# Fitting a Helical Minibinder to a Roadblock/LAMTOR2 Domain

How can two helices grip a surface that mixes greasy side chains, exposed backbone and charges of both signs? Nonpolar groups favor burial, while polar groups that give up water need new partners. This site, on a Roadblock/LAMTOR2 domain-containing protein from Sphaerotilaceae, poses both demands. The structures and binding effects described here may be plausible, but they are predictions, not measurements.

Target sequence: MRASKDELSQAVDTLAQRPGIRGCALVEAGSGMVWTAHGELAAQASLWEAASDHWRLHRRHAAHFGCLGDFIAVALYHADGLIAVFRCAADPELLFIAVGQHRAVDWPTLQRMGMRIGELVAGRG

Starting binder, 67 residues: SLEELIAALREFIEERISAFRFIRRYLESSDGGISKEEAKDLLERFREYMKRRMKRVERVIEEVLRQ

Each variant is made from the running best and compared with it. All mutations are in the binder.

## The aromatic side chains and their neighbors

Y49F, in helix 2, leaves computed binding about the same. Phenylalanine keeps the tyrosine's packing against target S31, G32, M33 and E49 but cannot hydrogen-bond to the S31 backbone. That bond seems dispensable in this background, and the starting design stays.

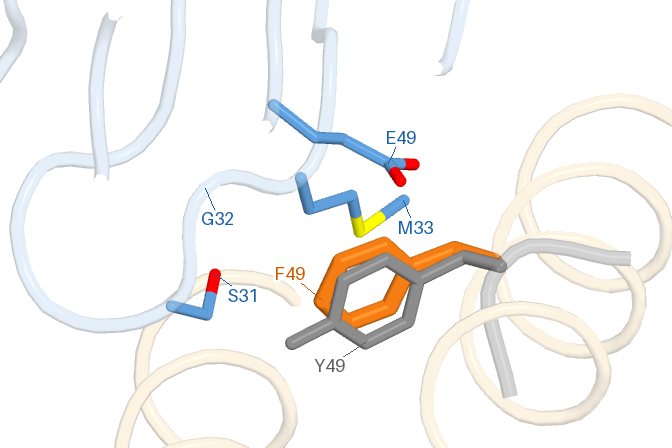
Y49F beside target S31, G32, M33 and E49, with the old side chain gray, the new one orange and target residues blue. In every panel, a dashed line is a polar contact in that particular model; the discussion ignores those that don't recur across predictions.

With F22I, in helix 1, computed binding goes down. The phenylalanine lies against target E28, W35, P92 and L94, whereas the variant has no reliably placed complex. Isoleucine is hydrophobic too, but probably lacks the reach and flat face to cover this patch.

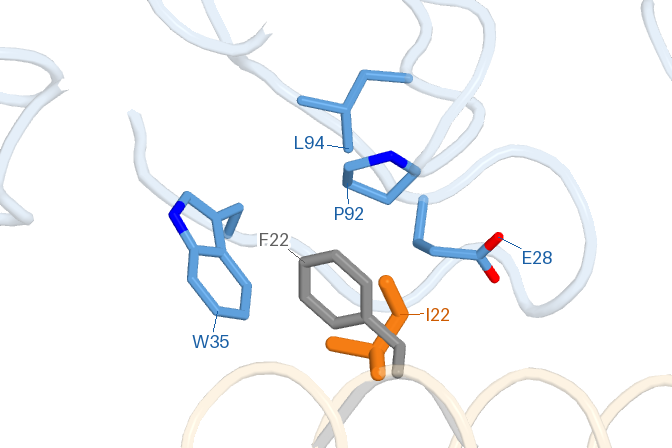
F22I with target E28, W35, P92 and L94.

F22S also lowers computed binding. Serine offers little to the same largely nonpolar patch, and again the binder cannot be placed with confidence. Both results suggest a need for a large ring, and F22 stays.

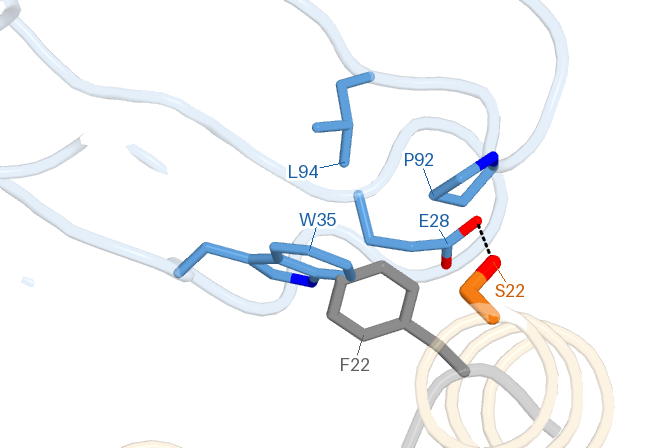
F22S with target E28, W35, P92 and L94.

Y26E, a turn further along, makes little difference to computed binding and is not kept. Packing on target W35 gives way to a hydrogen bond with it and a salt bridge to target K5. The polar gains may roughly repay the lost ring.

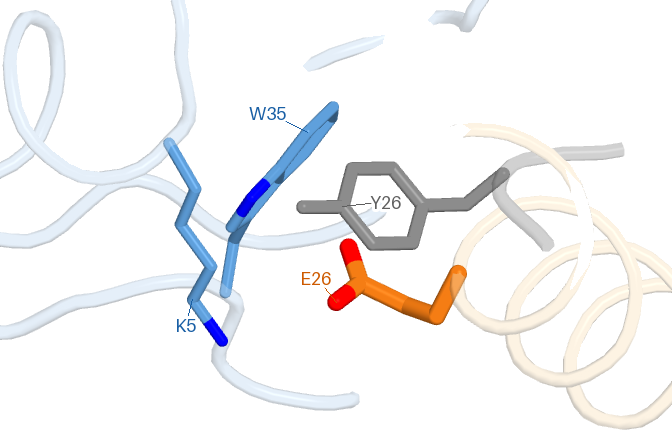
Y26E with target K5 and W35.

Computed binding falls with A19S/I23Q. In helix 1, A19 only grazes target E28, S31 and M33, while I23 rests on M33. The variant's placement is uncertain. Polar groups may be unwelcome beside the methionine, though neither mutation is tested alone.

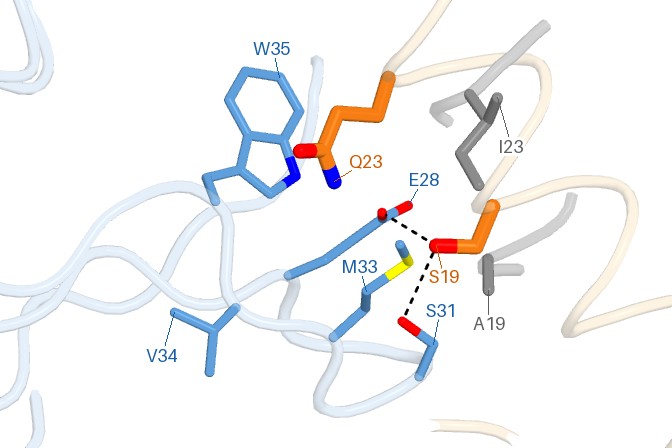
A19S/I23Q with target E28, S31, M33, V34 and W35.

R45T, in helix 2, raises computed binding and becomes the running best. Arginine hydrogen-bonds to the backbone of target V34 and W35 but sits near the like charge of target K5. Threonine instead packs on target M33. Binder A19 also settles onto M33 as F46 leaves it, and Y26 reaches target S4 and the K5 backbone. Less repulsion and a better fit plausibly outweigh the lost bonds.

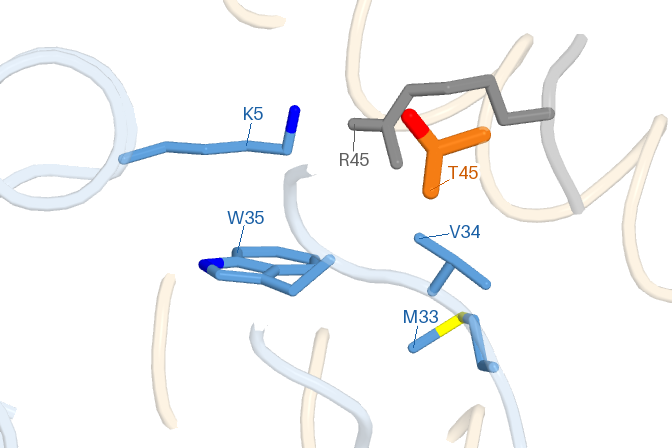
R45T with target K5, M33, V34 and W35.

## The 30–34 loop and the charged helix

E15K/E28R/L42V leaves computed binding essentially level and is set aside. In helix 1, E15 pairs with target R56 while lying near target D53; lysine reverses this, pairing with D53 but facing R56. Binder residue 28 has no steady contact either way. In helix 2, the shorter V42 keeps target W35 but loses K5.

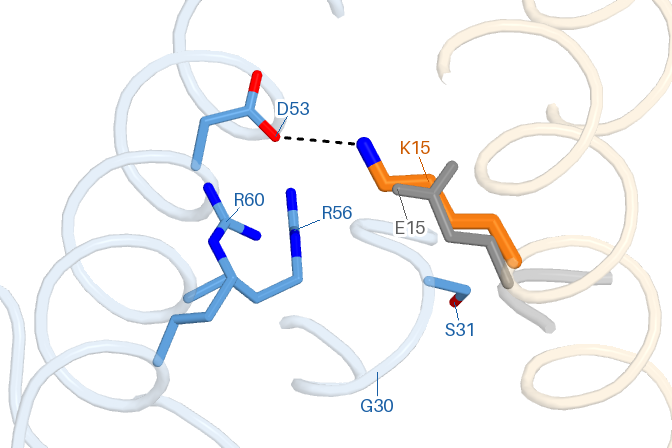
E15K with target G30, S31, D53, R56 and R60.

Y49F, now alongside T45, sends computed binding down. The ring still covers target S31, G32 and M33, and the hydrogen bond to the S31 backbone is again lost. That bond may matter more in this background, so tyrosine stays.

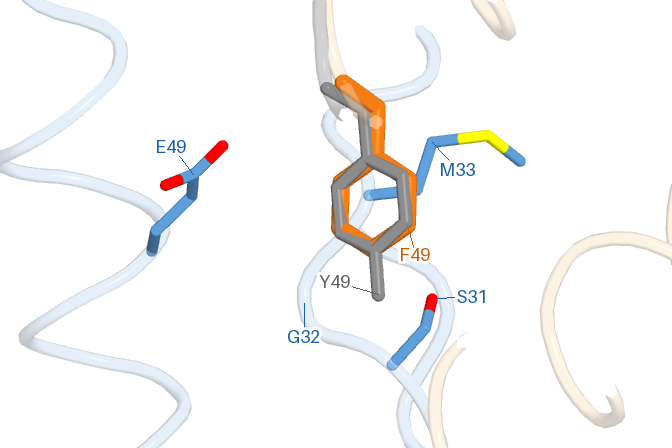
Y49F with target S31, G32, M33 and E49.

For E15K/E28R, computed binding drops. K15 again trades target R56 for D53 as its partner, binder E11 loses its salt bridge to target R60, and binder F22 and Y26 leave target M1. These changes also occur when L42V is included, so they do not explain the different outcome.

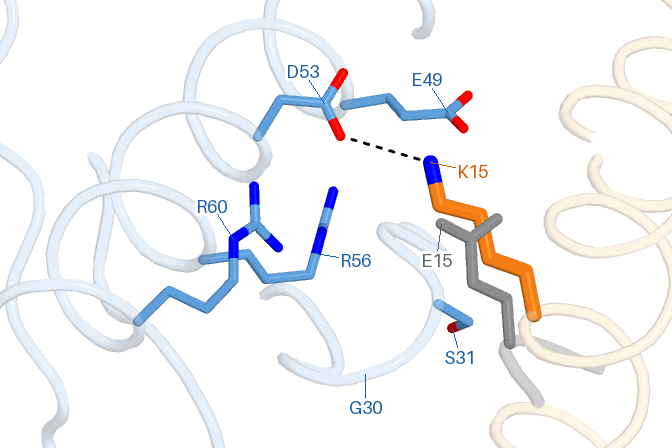
E15K with target G30, S31, E49, D53, R56 and R60.

E15D/S18A/R52K brings computed binding sharply down. No dependable arrangement of the complex emerges. Aspartate shortens the acid that reaches target R56, alanine removes a hydrogen bond to target E28, and lysine replaces a helix 2 arginine that packs on target A45 and pairs with E49. Modest changes may add up, but their shares are unknown.

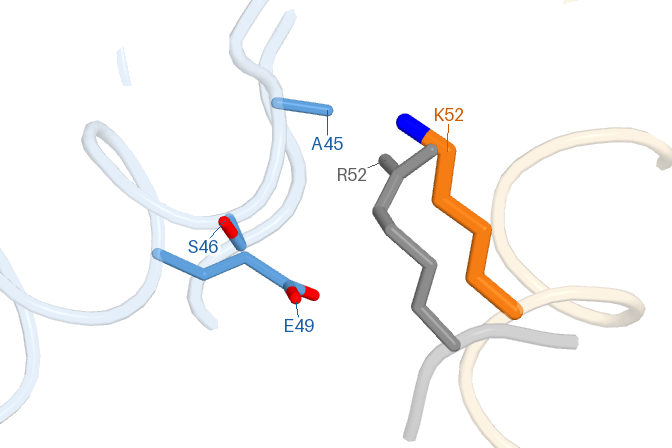
R52K with target A45, S46 and E49.

## The target's N-terminus and the loop backbone

Computed binding goes up with S29E/D41E/Y49H, the new running best. Near the end of helix 1, E29 keeps the serine's hydrogen bond to the target M1 backbone. In helix 2, E41 gives up the aspartate's salt bridge to target K5. H49 hydrogen-bonds to the backbone of both target S31 and M33 while packing along the loop. A compact polar ring suits exposed backbone, although its contribution is not isolated.

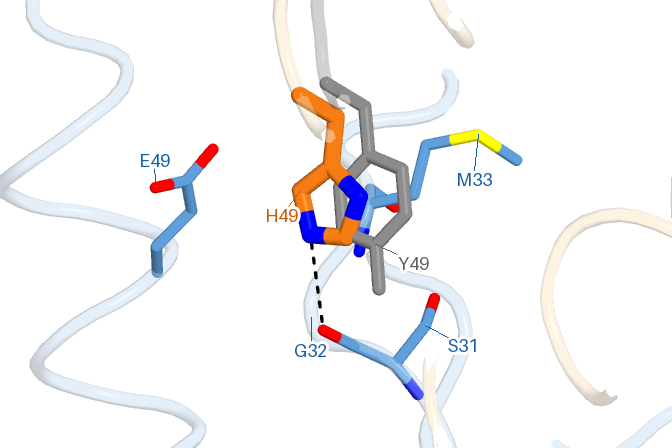
Y49H with target S31, G32, M33 and E49.

S18H/S30H lifts computed binding and is carried forward. H18 gives up the serine's hydrogen bond to target E28 but packs on S31 as well as G30. H30, replacing a serine with no steady contact, bonds to the target M1 backbone and touches S4. Either larger side chain could help by covering more surface.

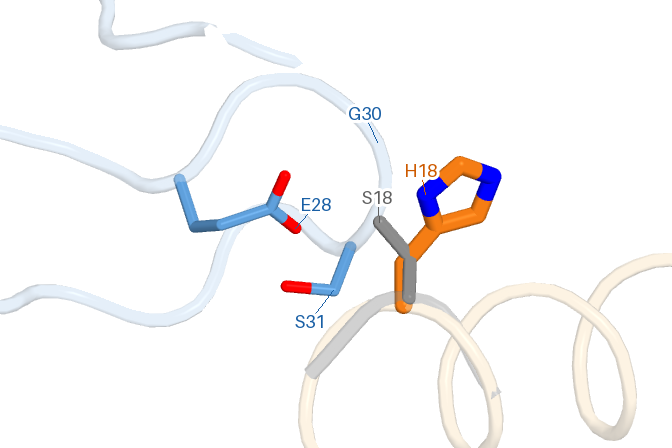
S18H with target E28, G30 and S31.

Reverting with E41D hardly moves computed binding, so E41 stays. The salt bridge to target K5 returns, while binder L42 loses its packing on that lysine. The two effects may cancel, or an exposed ion pair may simply be worth little.

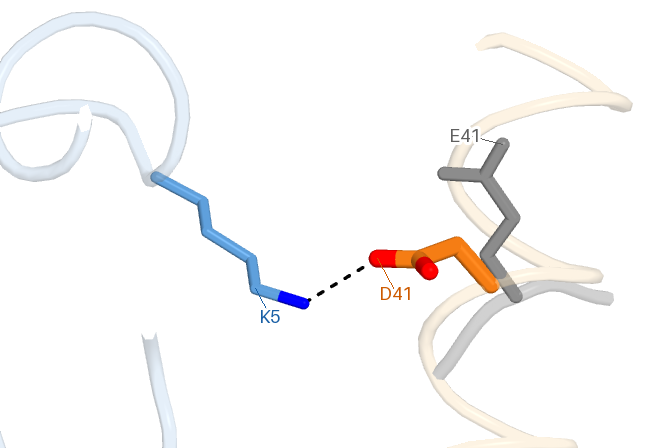
E41D with target K5.

With H18R/T45Y/H49F, computed binding goes down steeply. R18 keeps target G30 but loses S31. Y45 adds hydrogen bonds to target E49 and the V34 backbone, while F49 forfeits the histidine's backbone bonds. New contacts do not guarantee a gain, and no single mutation can be blamed.

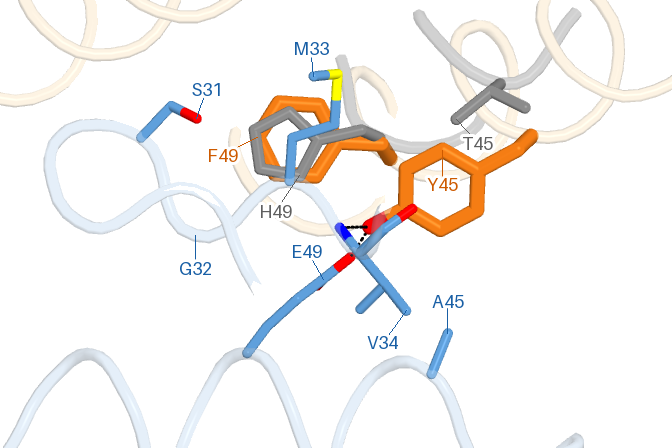
T45Y/H49F with target S31, G32, M33, V34, A45 and E49.

## Charge pairs and the binder's outer surface

E15K/L42V/R56H produces a large fall in computed binding. K15 pairs with target D53, but binder residue 56, in helix 2, loses its own salt bridge to that aspartate. V42 loses target K5, and the unchanged H49 loses its backbone bonds, suggesting a disturbed fit along the loop.

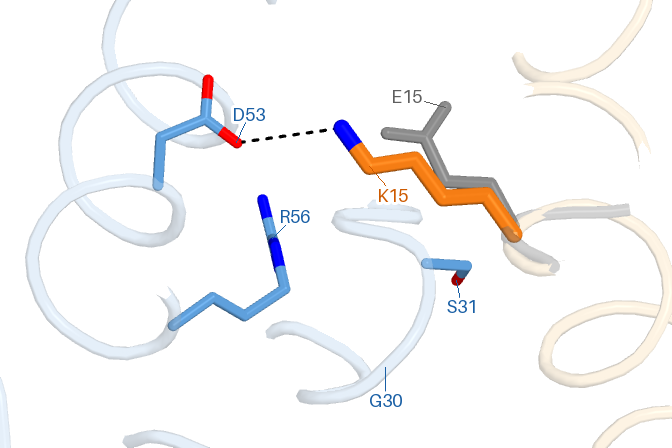
E15K with target G30, S31, D53 and R56.

Computed binding also goes far down with E15K/E41D/H49F. K15 and D41 form salt bridges to target D53 and K5, respectively, but binder R53 loses D53, and F49 lacks the backbone bonds. K15 may merely displace an existing partner of the aspartate.

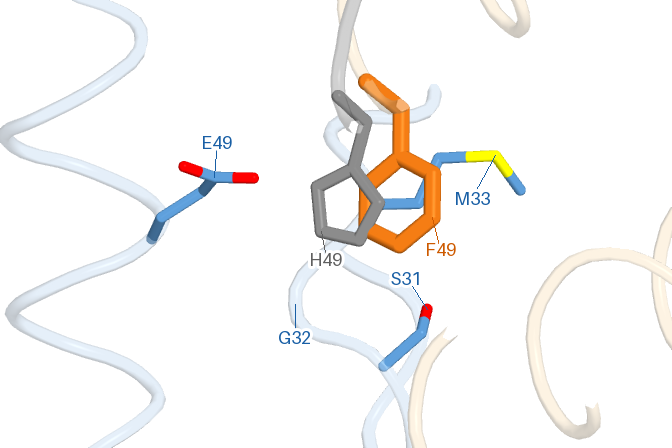
H49F with target S31, G32, M33 and E49.

I13K/E15K/H49F leaves computed binding roughly unchanged and is not adopted. Residue 13, in helix 1, makes no steady target contact. The backbone bonds at 49 vanish again, but F49 keeps its packing on target E49, and binder R53 switches from target D53 to E49. This may compensate, showing that the histidine is not always required.

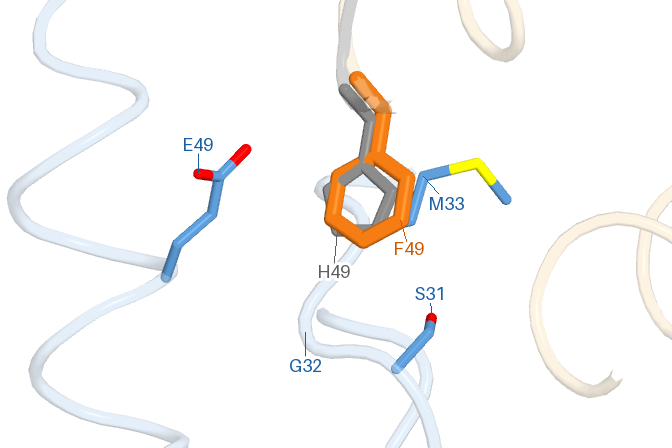
H49F with target S31, G32, M33 and E49.

Under A7D/R16V, computed binding declines. Neither helix 1 position steadily touches the target, though binder H49 swaps its bond to the target M33 backbone for one to E49. The cause is unclear; aspartate and valine both favor helices less than the residues they replace, so the effect could be indirect.

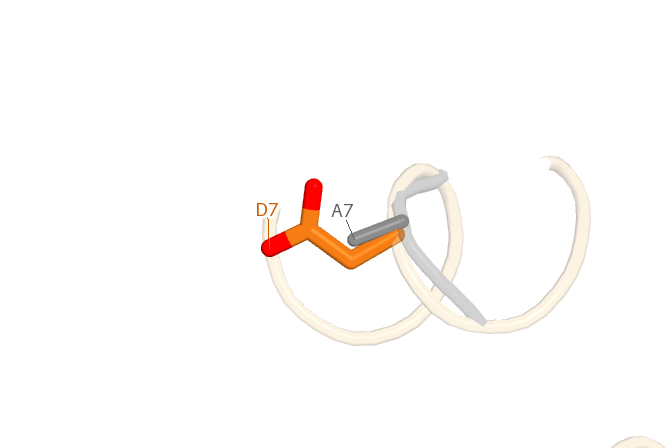
A7D, with no target residue close enough to be drawn.

E4R/E15K/H49F takes computed binding down. Residue 4, early in helix 1, has no steady contact before or after. K15 pairs with target D53 as binder R53 lets go, and F49 loses both the backbone bonds and the packing on target E49. These losses plausibly outweigh the new salt bridges, including that of binder E41 with target K5.

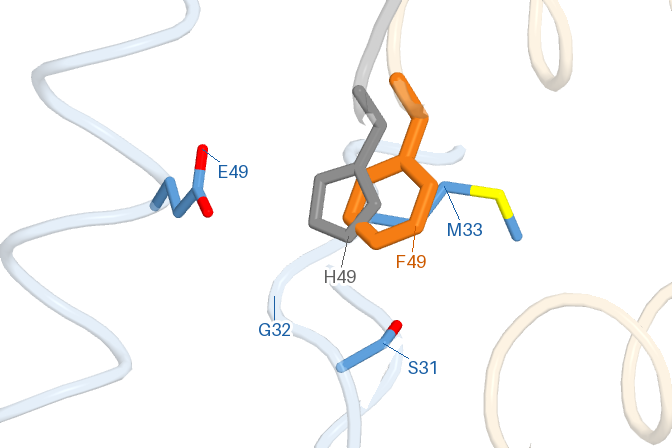
H49F with target S31, G32, M33 and E49.

## What the target asks of a binder

The best design carries S18H/S29E/S30H/D41E/R45T/Y49H. Its computed binding is far above that of the start, and its interface is predicted with confidence.

Final binder: SLEELIAALREFIEERIHAFRFIRRYLEEHDGGISKEEAKELLETFREHMKRRMKRVERVIEEVLRQ

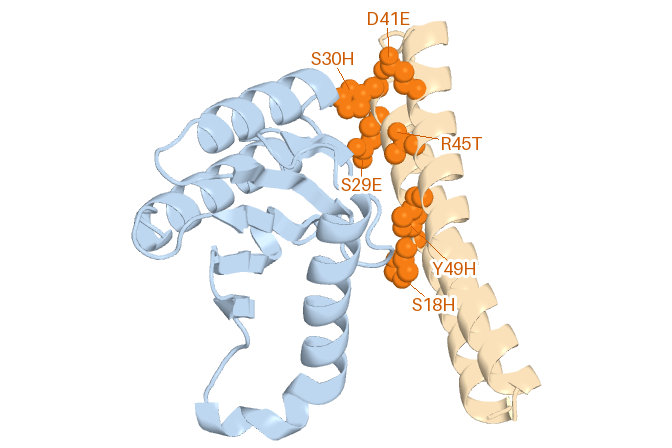
The final complex, with the target pale blue, the binder pale orange and side chains that differ from the start as orange spheres.

The predictions favor a large aromatic at binder position 22, over target W35, P92 and L94, and nonpolar surface around target M33, supplied by A19, I23 and a compact, uncharged T45. At 49 they favor a ring that can also hydrogen-bond to the loop backbone, though phenylalanine is sometimes tolerated. Histidines at 18 and 30, supported only as a pair, extend coverage along the loop and the target's N-terminus. Binder R52, R53 and R56 supply positive charge to target E49 and D53, while positions 26 and 41 tolerate some variation.

The predictions discourage shrinking F22, making 19 and 23 polar together, and placing arginine at 45 near target K5. They also give no reason to put lysine at 15: between target D53 and R56, either charge meets both a partner and a repelling neighbor, and no variant carrying K15 raises computed binding.